Side-chain substitutions in a minibinder against UNC-119

Our target is protein UNC-119 from Caenorhabditis elegans.

Target sequence: MKAEQQQQSIAPGSATFPSQMPRPPPVTEQAITTEAELLAKNQITPNDVLALPGITQGFLCSPSANVYNIEFTKFQIRDLDTEHVLFEIAKPENETEENLQAQAESARYVRYRFAPNFLKLKTVGATVEFKVGDVPITHFRMIERHFFKDRLLKCFDFEFGFCMPNSRNNCEHIYEFPQLSQQLMDDMINNPNETRSDSFYFVENKLVMHNKADYSYDA

Starting minibinder: SDIRFFRYRNLNIRLERRDGILTVDVRPVSPDAEFSSHDIVVALALAKLASRSPSLQDLEVREN

In silico complex, binder last:
């Protein structure tokens, strides 16, 4: 799972089943949004996912929604105080036809198994490298929401902004992890896989990618 | 299934992709091993890229 991020980019910049149960609208038609309502829309926006009450049960878009061919290619982790790069992981530069076919089989769900001490995270800087296809992107944005059961822990909202087509693009993110009480940490440790996240990626305010994760801290 | 192991400082990291799920198991090398938030975020970055990659074996890792 991506580390939690509080820094937002200043540069700027939404199934075949019918809805299961219509809800009576509130008197003011306020902000409550259900997953079923979003799945019925032609486009899902950042405001739509921000209005969700919790983690989704399923994916809000298919892998084919990535019509801009966005591909993350590298992550670098650096020490914010010294700016030294501590770690780098990248995809190989020489992609084959075989590798392209296998991309369709990549995982959109990650299950993390951590030790309890992993809950004491601090702020970390990372650089994300990605490629886009032939069409320039005016506004690329990621919203990542972390919950323990029904409790929102952190919402990251990262602006990648404009993306150069057919080139490698870089964005620096500062991941600011939430401060957790000891009681909350104990609850999370004792309830494996009930800490969950949804990562939503948007181009021009339309959802194009959705990744999910869950976490245990009892390893 | 596709499985890859990394040792990063005092962490043993196991990545396994099976049935459309990537599992990331991260453990200290010993019960008293010390590690920092940077070490943990390394595991998160590994998972982020690995989940979007066709092969765990082809990922290129460099440590500084």
């Amino acid at each position: 799972m991506k580390a939690e991020q509080q820094q937002q980019s200043i540069a700027p910049g939404s199934a075949t089943f019918p809805s299961q149960m219509p809800r009576p609208p509130p008197v003011t038609e306020q902000a409550i949004t259900t997953e079923a309502e979003l799945l019925a829309k032609n486009q899902i926006t950042p405001n739509d996912v921000l209005a969700l009450p919790g983690i989704t049960q399923g994916f809000l878009c298919s892998p084919s929604a990535n019509v801009y061919n966005i591909e993350f290619t590298k992550f670098q982790i650096r020490d914010l105080d010294t700016e030294h790069v501590l770690f780098e992981i990248a995809k190989p530069e020489n992609e084959t036809e075989e590798n392209l076919q296998a991309q369709a089989e990549s995982a959109r769900y990650v299950r993390y198994r951590f030790a309890p001490n992993f809950l004491k995270l601090k702020t970390v800087g990372a650089t994300v490298e990605f490629k886009v296809g032939d069409v320039p992107i005016t506004h690329f944005r990621m919203i990542e929401r972390h919950f323990f059961k029904d409790r929102l822990l952190k919402c990251f909202d990262f602006e990648f902004g404009f993306c150069m087509p057919n080139s490698r693009n870089n964005c620096e993110h500062i991941y600011e992890f939430p401060q957790l009480s000891q009681q909350l940490m104990d609850d999370m440790i004792n309830n494996p896989n009930e800490t969950r996240s949804d990562s939503f990626y948007f181009v021009e305010n339309k959802l194009v990618m959705h990744n999910k994760a869950d976490y245990s801290y009892d390893a | 299934s596709d499985i890859r192991f990394f040792r990063y400082r005092n962490l043993n990291i196991r990545l396994e992709r099976r049935d459309g799920i990537l599992t990331v198991d991260v453990r200290p090398v010993s019960p008293d091993a010390e590690f920092s938030s940077h070490d943990i975020v390394v595991a998160l970055a590994l998972a982020k890229l690995a989940s979007r990659s066709p092969s765990l074996q082809d990922l290129e890792v460099r440590e500084n």

The structures here are computed, so every effect on binding is a prediction rather than a measurement.

We begin with p.Arg17Lys + p.Leu44Trp. On the binder's second strand, Arg17 only grazes target Glu105 and Ala107, while Leu44, in the binder's helix, rests against target Tyr112 and Phe114. Predicted binding is slightly improved. Lys17 remains peripheral, and Trp44 keeps target Tyr112 while trading Phe114 for Tyr175 and Phe177. We cannot credit either substitution alone, and both enter the parent, the best design so far, on which we build.

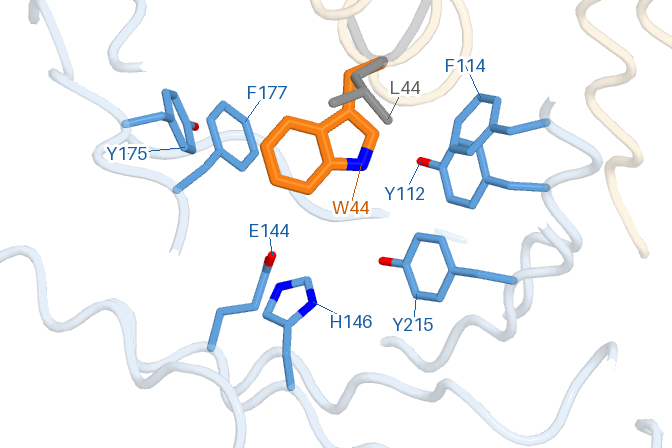
The p.Leu44Trp site, with the old side chain gray, the new one orange, and target residues including Tyr112, Phe114, Tyr175 and Phe177 blue. In every panel, a dashed line is a polar contact in that particular model; the text counts only contacts that most of the models share.

Next, p.Val42Ala shortens a helix residue that touches target Ile77 and Phe87. This variant is slightly more likely to bind, by the model, and becomes the parent. Alanine keeps only Phe87, and binder His38 regains a contact with target Asp79 lost in the previous step. Perhaps the smaller side chain lets the helix settle more comfortably.

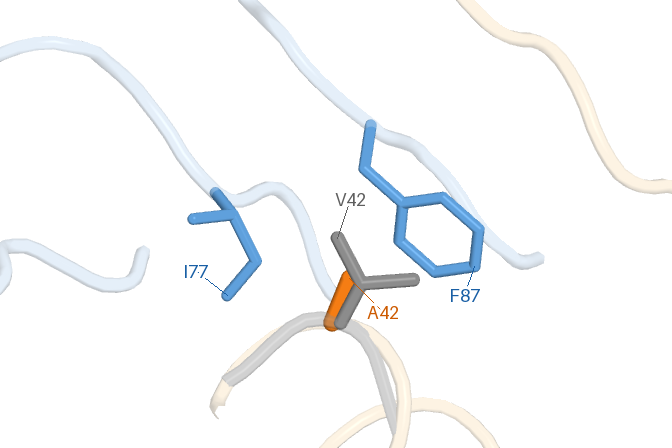
Binder p.Val42Ala beside target Ile77 and Phe87.

Farther along the helix, p.Leu49Ile alters a leucine nestled among target Phe72, Thr73, Phe75, Ile89, Ala90 and Lys91. Predicted binding is essentially unchanged, so leucine stays. Isoleucine picks up target Lys74 and lets go of Phe75 and Lys91, an exchange that may roughly balance.

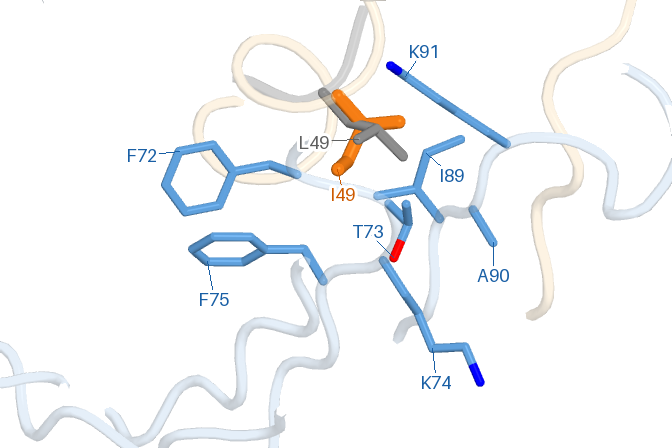
Binder p.Leu49Ile among target Phe72 to Phe75 and Ile89 to Lys91.

In the loop before the helix, p.Phe35Val replaces a ring lying against target Asn117 and Phe118. Predicted binding is improved, and we carry valine forward. It touches only Phe118, so added contact does not explain the gain. A compact hydrophobic group may simply fit this loop better.

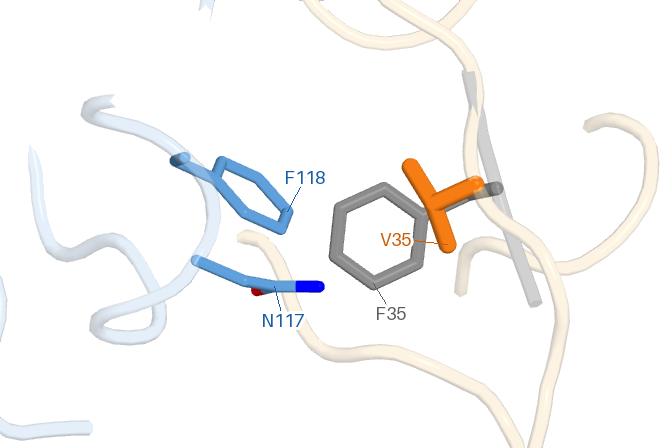
Binder p.Phe35Val with target Asn117 and Phe118.

Now consider p.Tyr8Phe, on the first strand, where tyrosine leans on target Phe87. The model finds this variant about as likely to bind as the parent, which we keep. Phenylalanine meets the same partner, suggesting that the hydroxyl contributes little here.

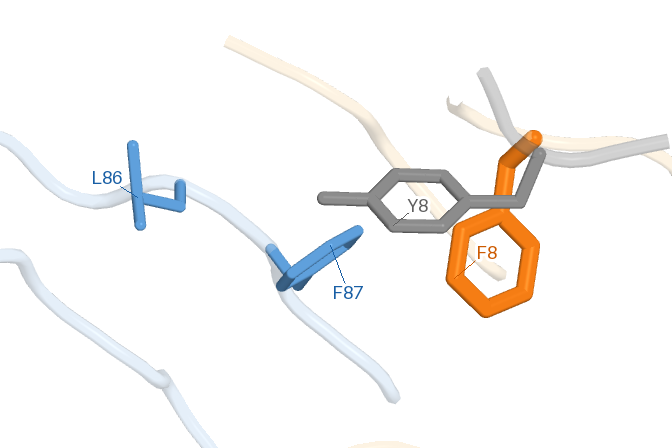
Binder p.Tyr8Phe near target Leu86 and Phe87.

On the third strand, p.Arg27Phe replaces an arginine that touches target Ala219. Predicted binding is reduced, and arginine stays. The ring still reaches Ala219, but the binder's helix loses contacts with target Asp79, Leu121 and Phe177 while others form, so the cost may be indirect.

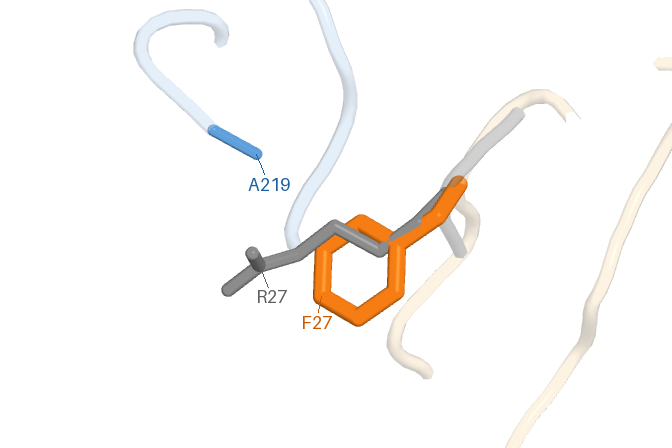
Binder p.Arg27Phe beside target Ala219.

With p.Val61Ile, we enlarge a fourth-strand residue that sits against target Phe87 and Ile89. Predicted binding is about the same, and the parent stands. Isoleucine has the same partners, so its extra carbon apparently finds little to do.

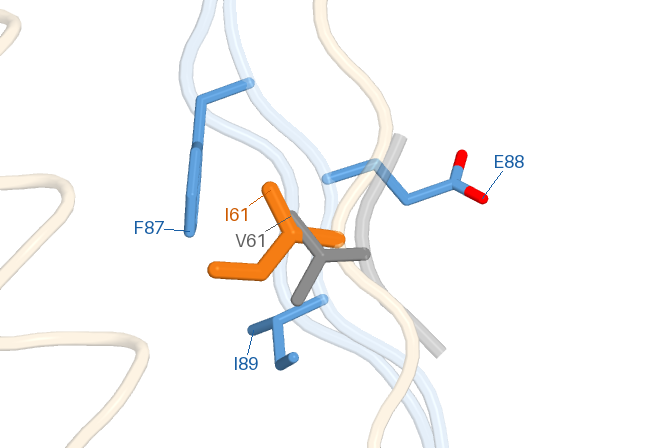
Binder p.Val61Ile with target Phe87, Glu88 and Ile89.

Back in the helix, p.Ile40Leu reshapes a side chain touching target Phe118 and Leu121. Predicted binding is effectively unchanged, and we keep isoleucine. Leucine holds Leu121 and swaps Phe118 for target Phe177, plausibly one hydrophobic contact for an equivalent one.

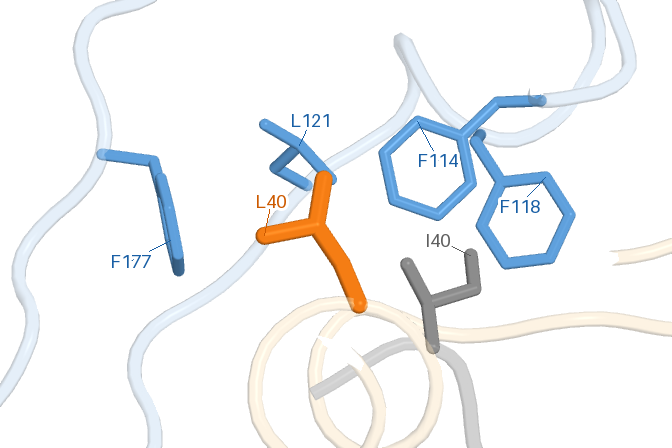
Binder p.Ile40Leu among target Phe114, Phe118, Leu121 and Phe177.

What about p.Val24Tyr? This third-strand valine lies against target Tyr112, and its backbone hydrogen-bonds to those of target Arg111 and Arg113. The variant is far less likely to bind, by the model, and is dropped. Tyrosine preserves those contacts and adds target Phe114, but the binder shifts position, and its Val26 and Pro28 both lose target Phe118. The likely trouble is a ring too bulky for the space beside the paired strands.

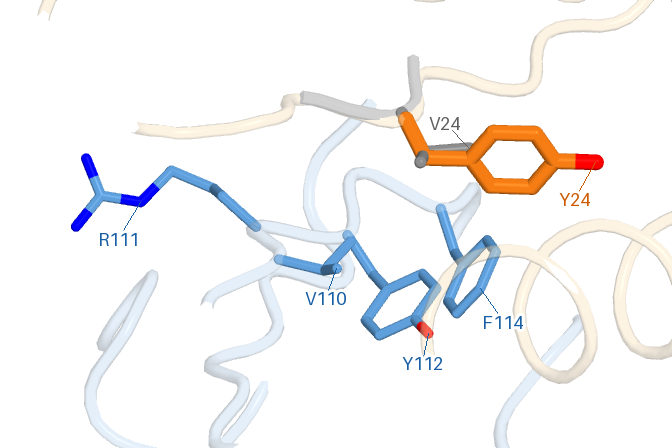
Binder p.Val24Tyr with target Val110, Arg111, Tyr112 and Phe114.

We return to the arginine beside target Ala219 with p.Arg27Tyr. Predicted binding is about unchanged, leaving the parent in place. Tyrosine makes no lasting contact with the target. Since it is tolerated, neither lost charge nor ring size alone accounts for the phenylalanine result, and the contacts do not settle the difference.

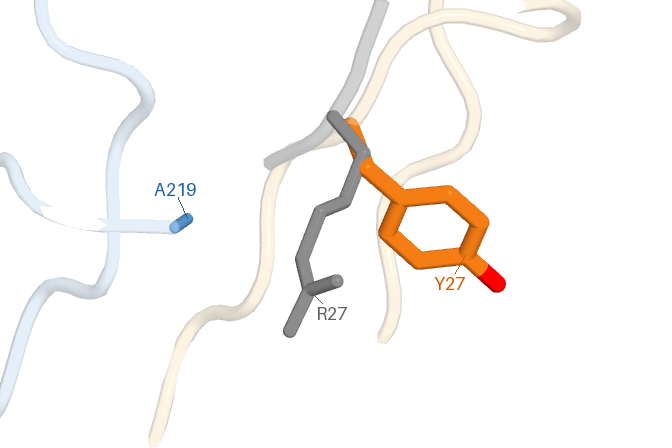
Binder p.Arg27Tyr and target Ala219.

Our next variant is p.Leu22Arg + p.Ser51Ala. Leu22, on the third strand, touches target Val110 and pairs its backbone with target Tyr109 and Arg111. Ser51, in the helix, lies against target Ala107 and shares a backbone hydrogen bond with it. Predicted binding is greatly reduced, and neither substitution is kept. Arg22 retains the backbone pairing but loses Val110, while Ala51 leaves Ala107 for target Val110 and Tyr112. Placing a charge on a hydrophobic patch could be costly, as could losing the bond to Ala107, and we cannot separate the two.

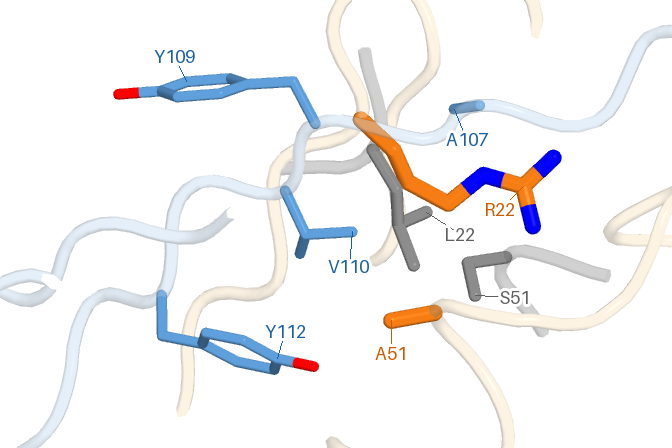
Binder p.Leu22Arg + p.Ser51Ala with target Ala107, Tyr109, Val110 and Tyr112.

At the end of the helix, p.Arg52Asn replaces an arginine that touches target Phe72, hydrogen-bonds to target Tyr201 and bonds through its backbone to target Lys91. Predicted binding hardly changes, and arginine remains. Asparagine keeps only the Lys91 bond, so the long side chain's contacts seem dispensable, or are offset by new packing elsewhere along the helix.

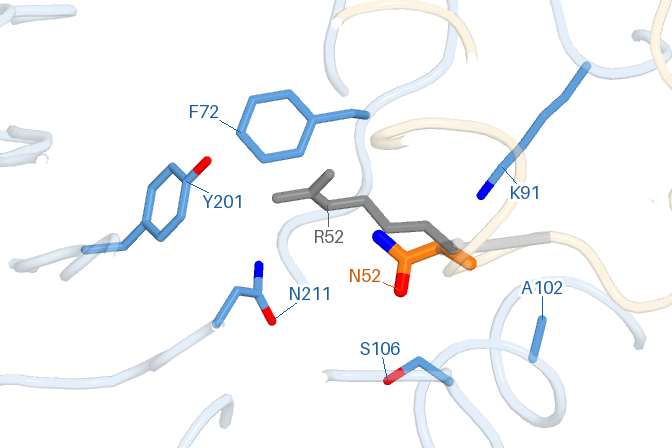
Binder p.Arg52Asn near target Phe72, Lys91 and Tyr201.

Now take p.Arg18Glu + p.Ser37Asn. Arg18, on the second strand, has no consistent target partner. Ser37, early in the helix, fits against target Leu121 and Lys122 and hydrogen-bonds to the latter's backbone. By the model, this variant is less likely to bind, and we set it aside. Glu18 also lacks a partner, whereas Asn37 adds target Val124 and a bond to the backbone of target Thr123. Packing lost elsewhere, at target Phe118 and Phe177, may outweigh these gains, though the charge reversal could also be responsible.

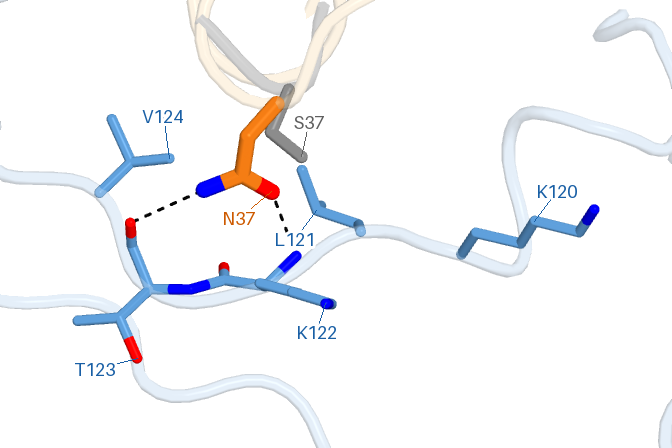
Binder p.Ser37Asn alongside target Lys120 to Val124.

In p.His38Ala + p.Glu63Ile, the helix histidine starts out against target Ile77, Asp79, Leu86 and Val124, and the fourth-strand glutamate just brushes Leu86. Predicted binding is reduced, so the parent stands. Ile63 reaches target Phe87, but Ala38 makes only glancing contact with Ile77 and Leu86. Vacating the histidine's niche is a plausible cause, although this pair does not isolate it.

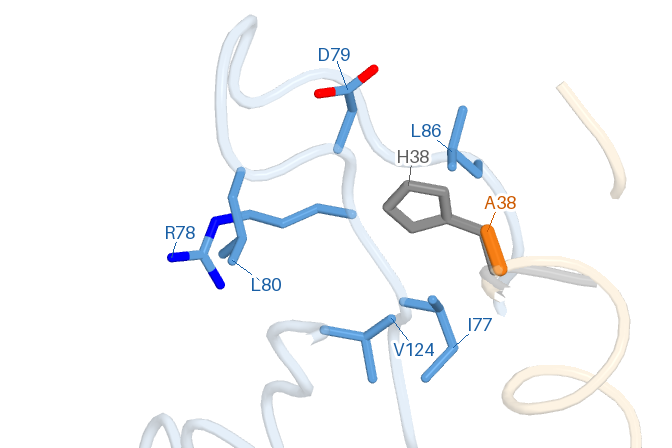
Binder p.His38Ala among target Ile77, Asp79, Leu86 and Val124.

Then p.Leu49Ile + p.Val61Ile combines two familiar substitutions, at the helix leucine spanning target Phe72, Phe75 and Ile89 to Lys91, and the strand valine on target Phe87 and Ile89. The combination is less likely to bind, by the model, and is not kept. Ile49 gains target Lys74 but loses Ala90 and Lys91, while Ile61 keeps the valine's partners. Both touch Ile89, so shape changes tolerated singly may be harder to accommodate together.

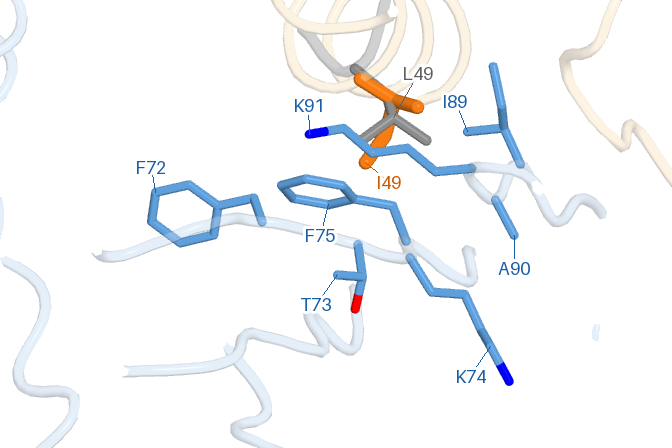
Binder p.Leu49Ile with target Phe72 to Phe75 and Ile89 to Lys91.

With p.Tyr8Phe + p.Trp44Leu, we revisit the first-strand tyrosine on target Phe87 and the helix tryptophan, which now hydrogen-bonds to target Tyr112 and touches it along with Glu144, Tyr175 and Phe177. Predicted binding is slightly improved, and both substitutions enter the parent. Phe8 keeps Phe87, and Leu44 returns to target Tyr112 and Phe114. Because p.Tyr8Phe alone was neutral, leucine seems the better fit, at least alongside Phe8, so our opening gain need not have come from tryptophan.

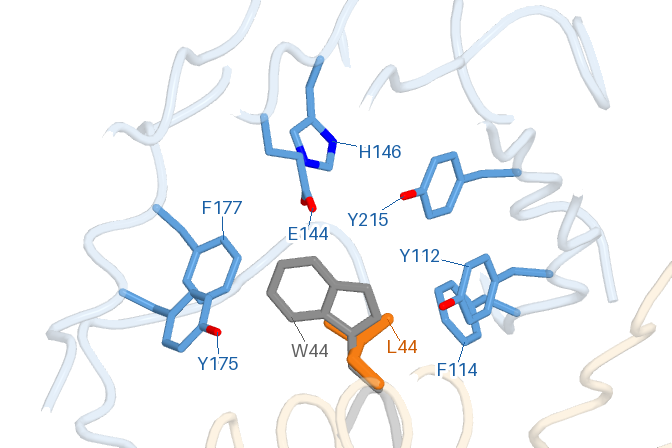
Binder p.Trp44Leu among target Tyr112, Phe114, Glu144, Tyr175 and Phe177.

On the fourth strand, p.Glu60Ile changes a residue whose backbone pairs with target Ala90. Predicted binding is practically unchanged, and glutamate stays. Isoleucine makes the same hydrogen bond, which suggests that this position works mainly through its backbone.

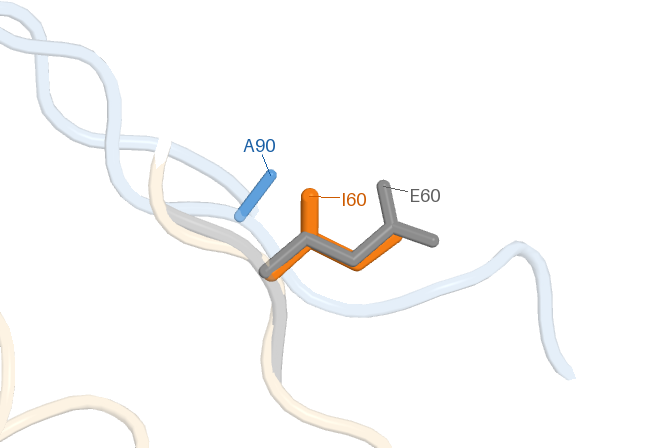
Binder p.Glu60Ile beside target Ala90.

The best design overall therefore carries p.Tyr8Phe + p.Arg17Lys + p.Phe35Val + p.Val42Ala, with leucine restored at position 44. By the model, it is far more likely to bind than the start, and its interface is predicted with confidence.

Final sequence: SDIRFFRFRNLNIRLEKRDGILTVDVRPVSPDAEVSSHDIVAALALAKLASRSPSLQDLEVREN

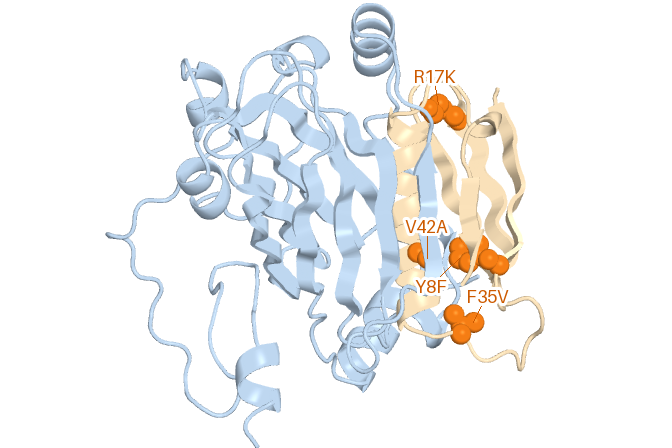
The whole final complex, with the target pale blue, the binder pale orange and side chains that differ from the start as orange spheres.

So what does this target want? The predictions favor a largely hydrophobic helix face and two strands that pair with the target's backbone. Binder residues 22, 24 and 26 pair with target Tyr109, Arg111 and Arg113, while binder residues 60, 62 and 64 pair with target Ala90, Glu88 and Leu86. On the binder's helix, the favored arrangement has aliphatic side chains at 40, 44 and 49 against the target's aromatic rings, and a small alanine at 42. Elsewhere on the binder, compact valines suit 24 and 35, and either ring tried at 8 can meet target Phe87.

Paired substitutions argue, less firmly, for keeping binder Leu22, Ser37, His38 and Ser51, whereas positions 52 and 60 each tolerate a quite different side chain. The predictions disfavor a bulky ring at 24, phenylalanine at 27, isoleucines at both 49 and 61, and probably a charge at 22. Above all, they favor side chains that fit without disturbing their neighbors, even when a larger one would touch more of the target.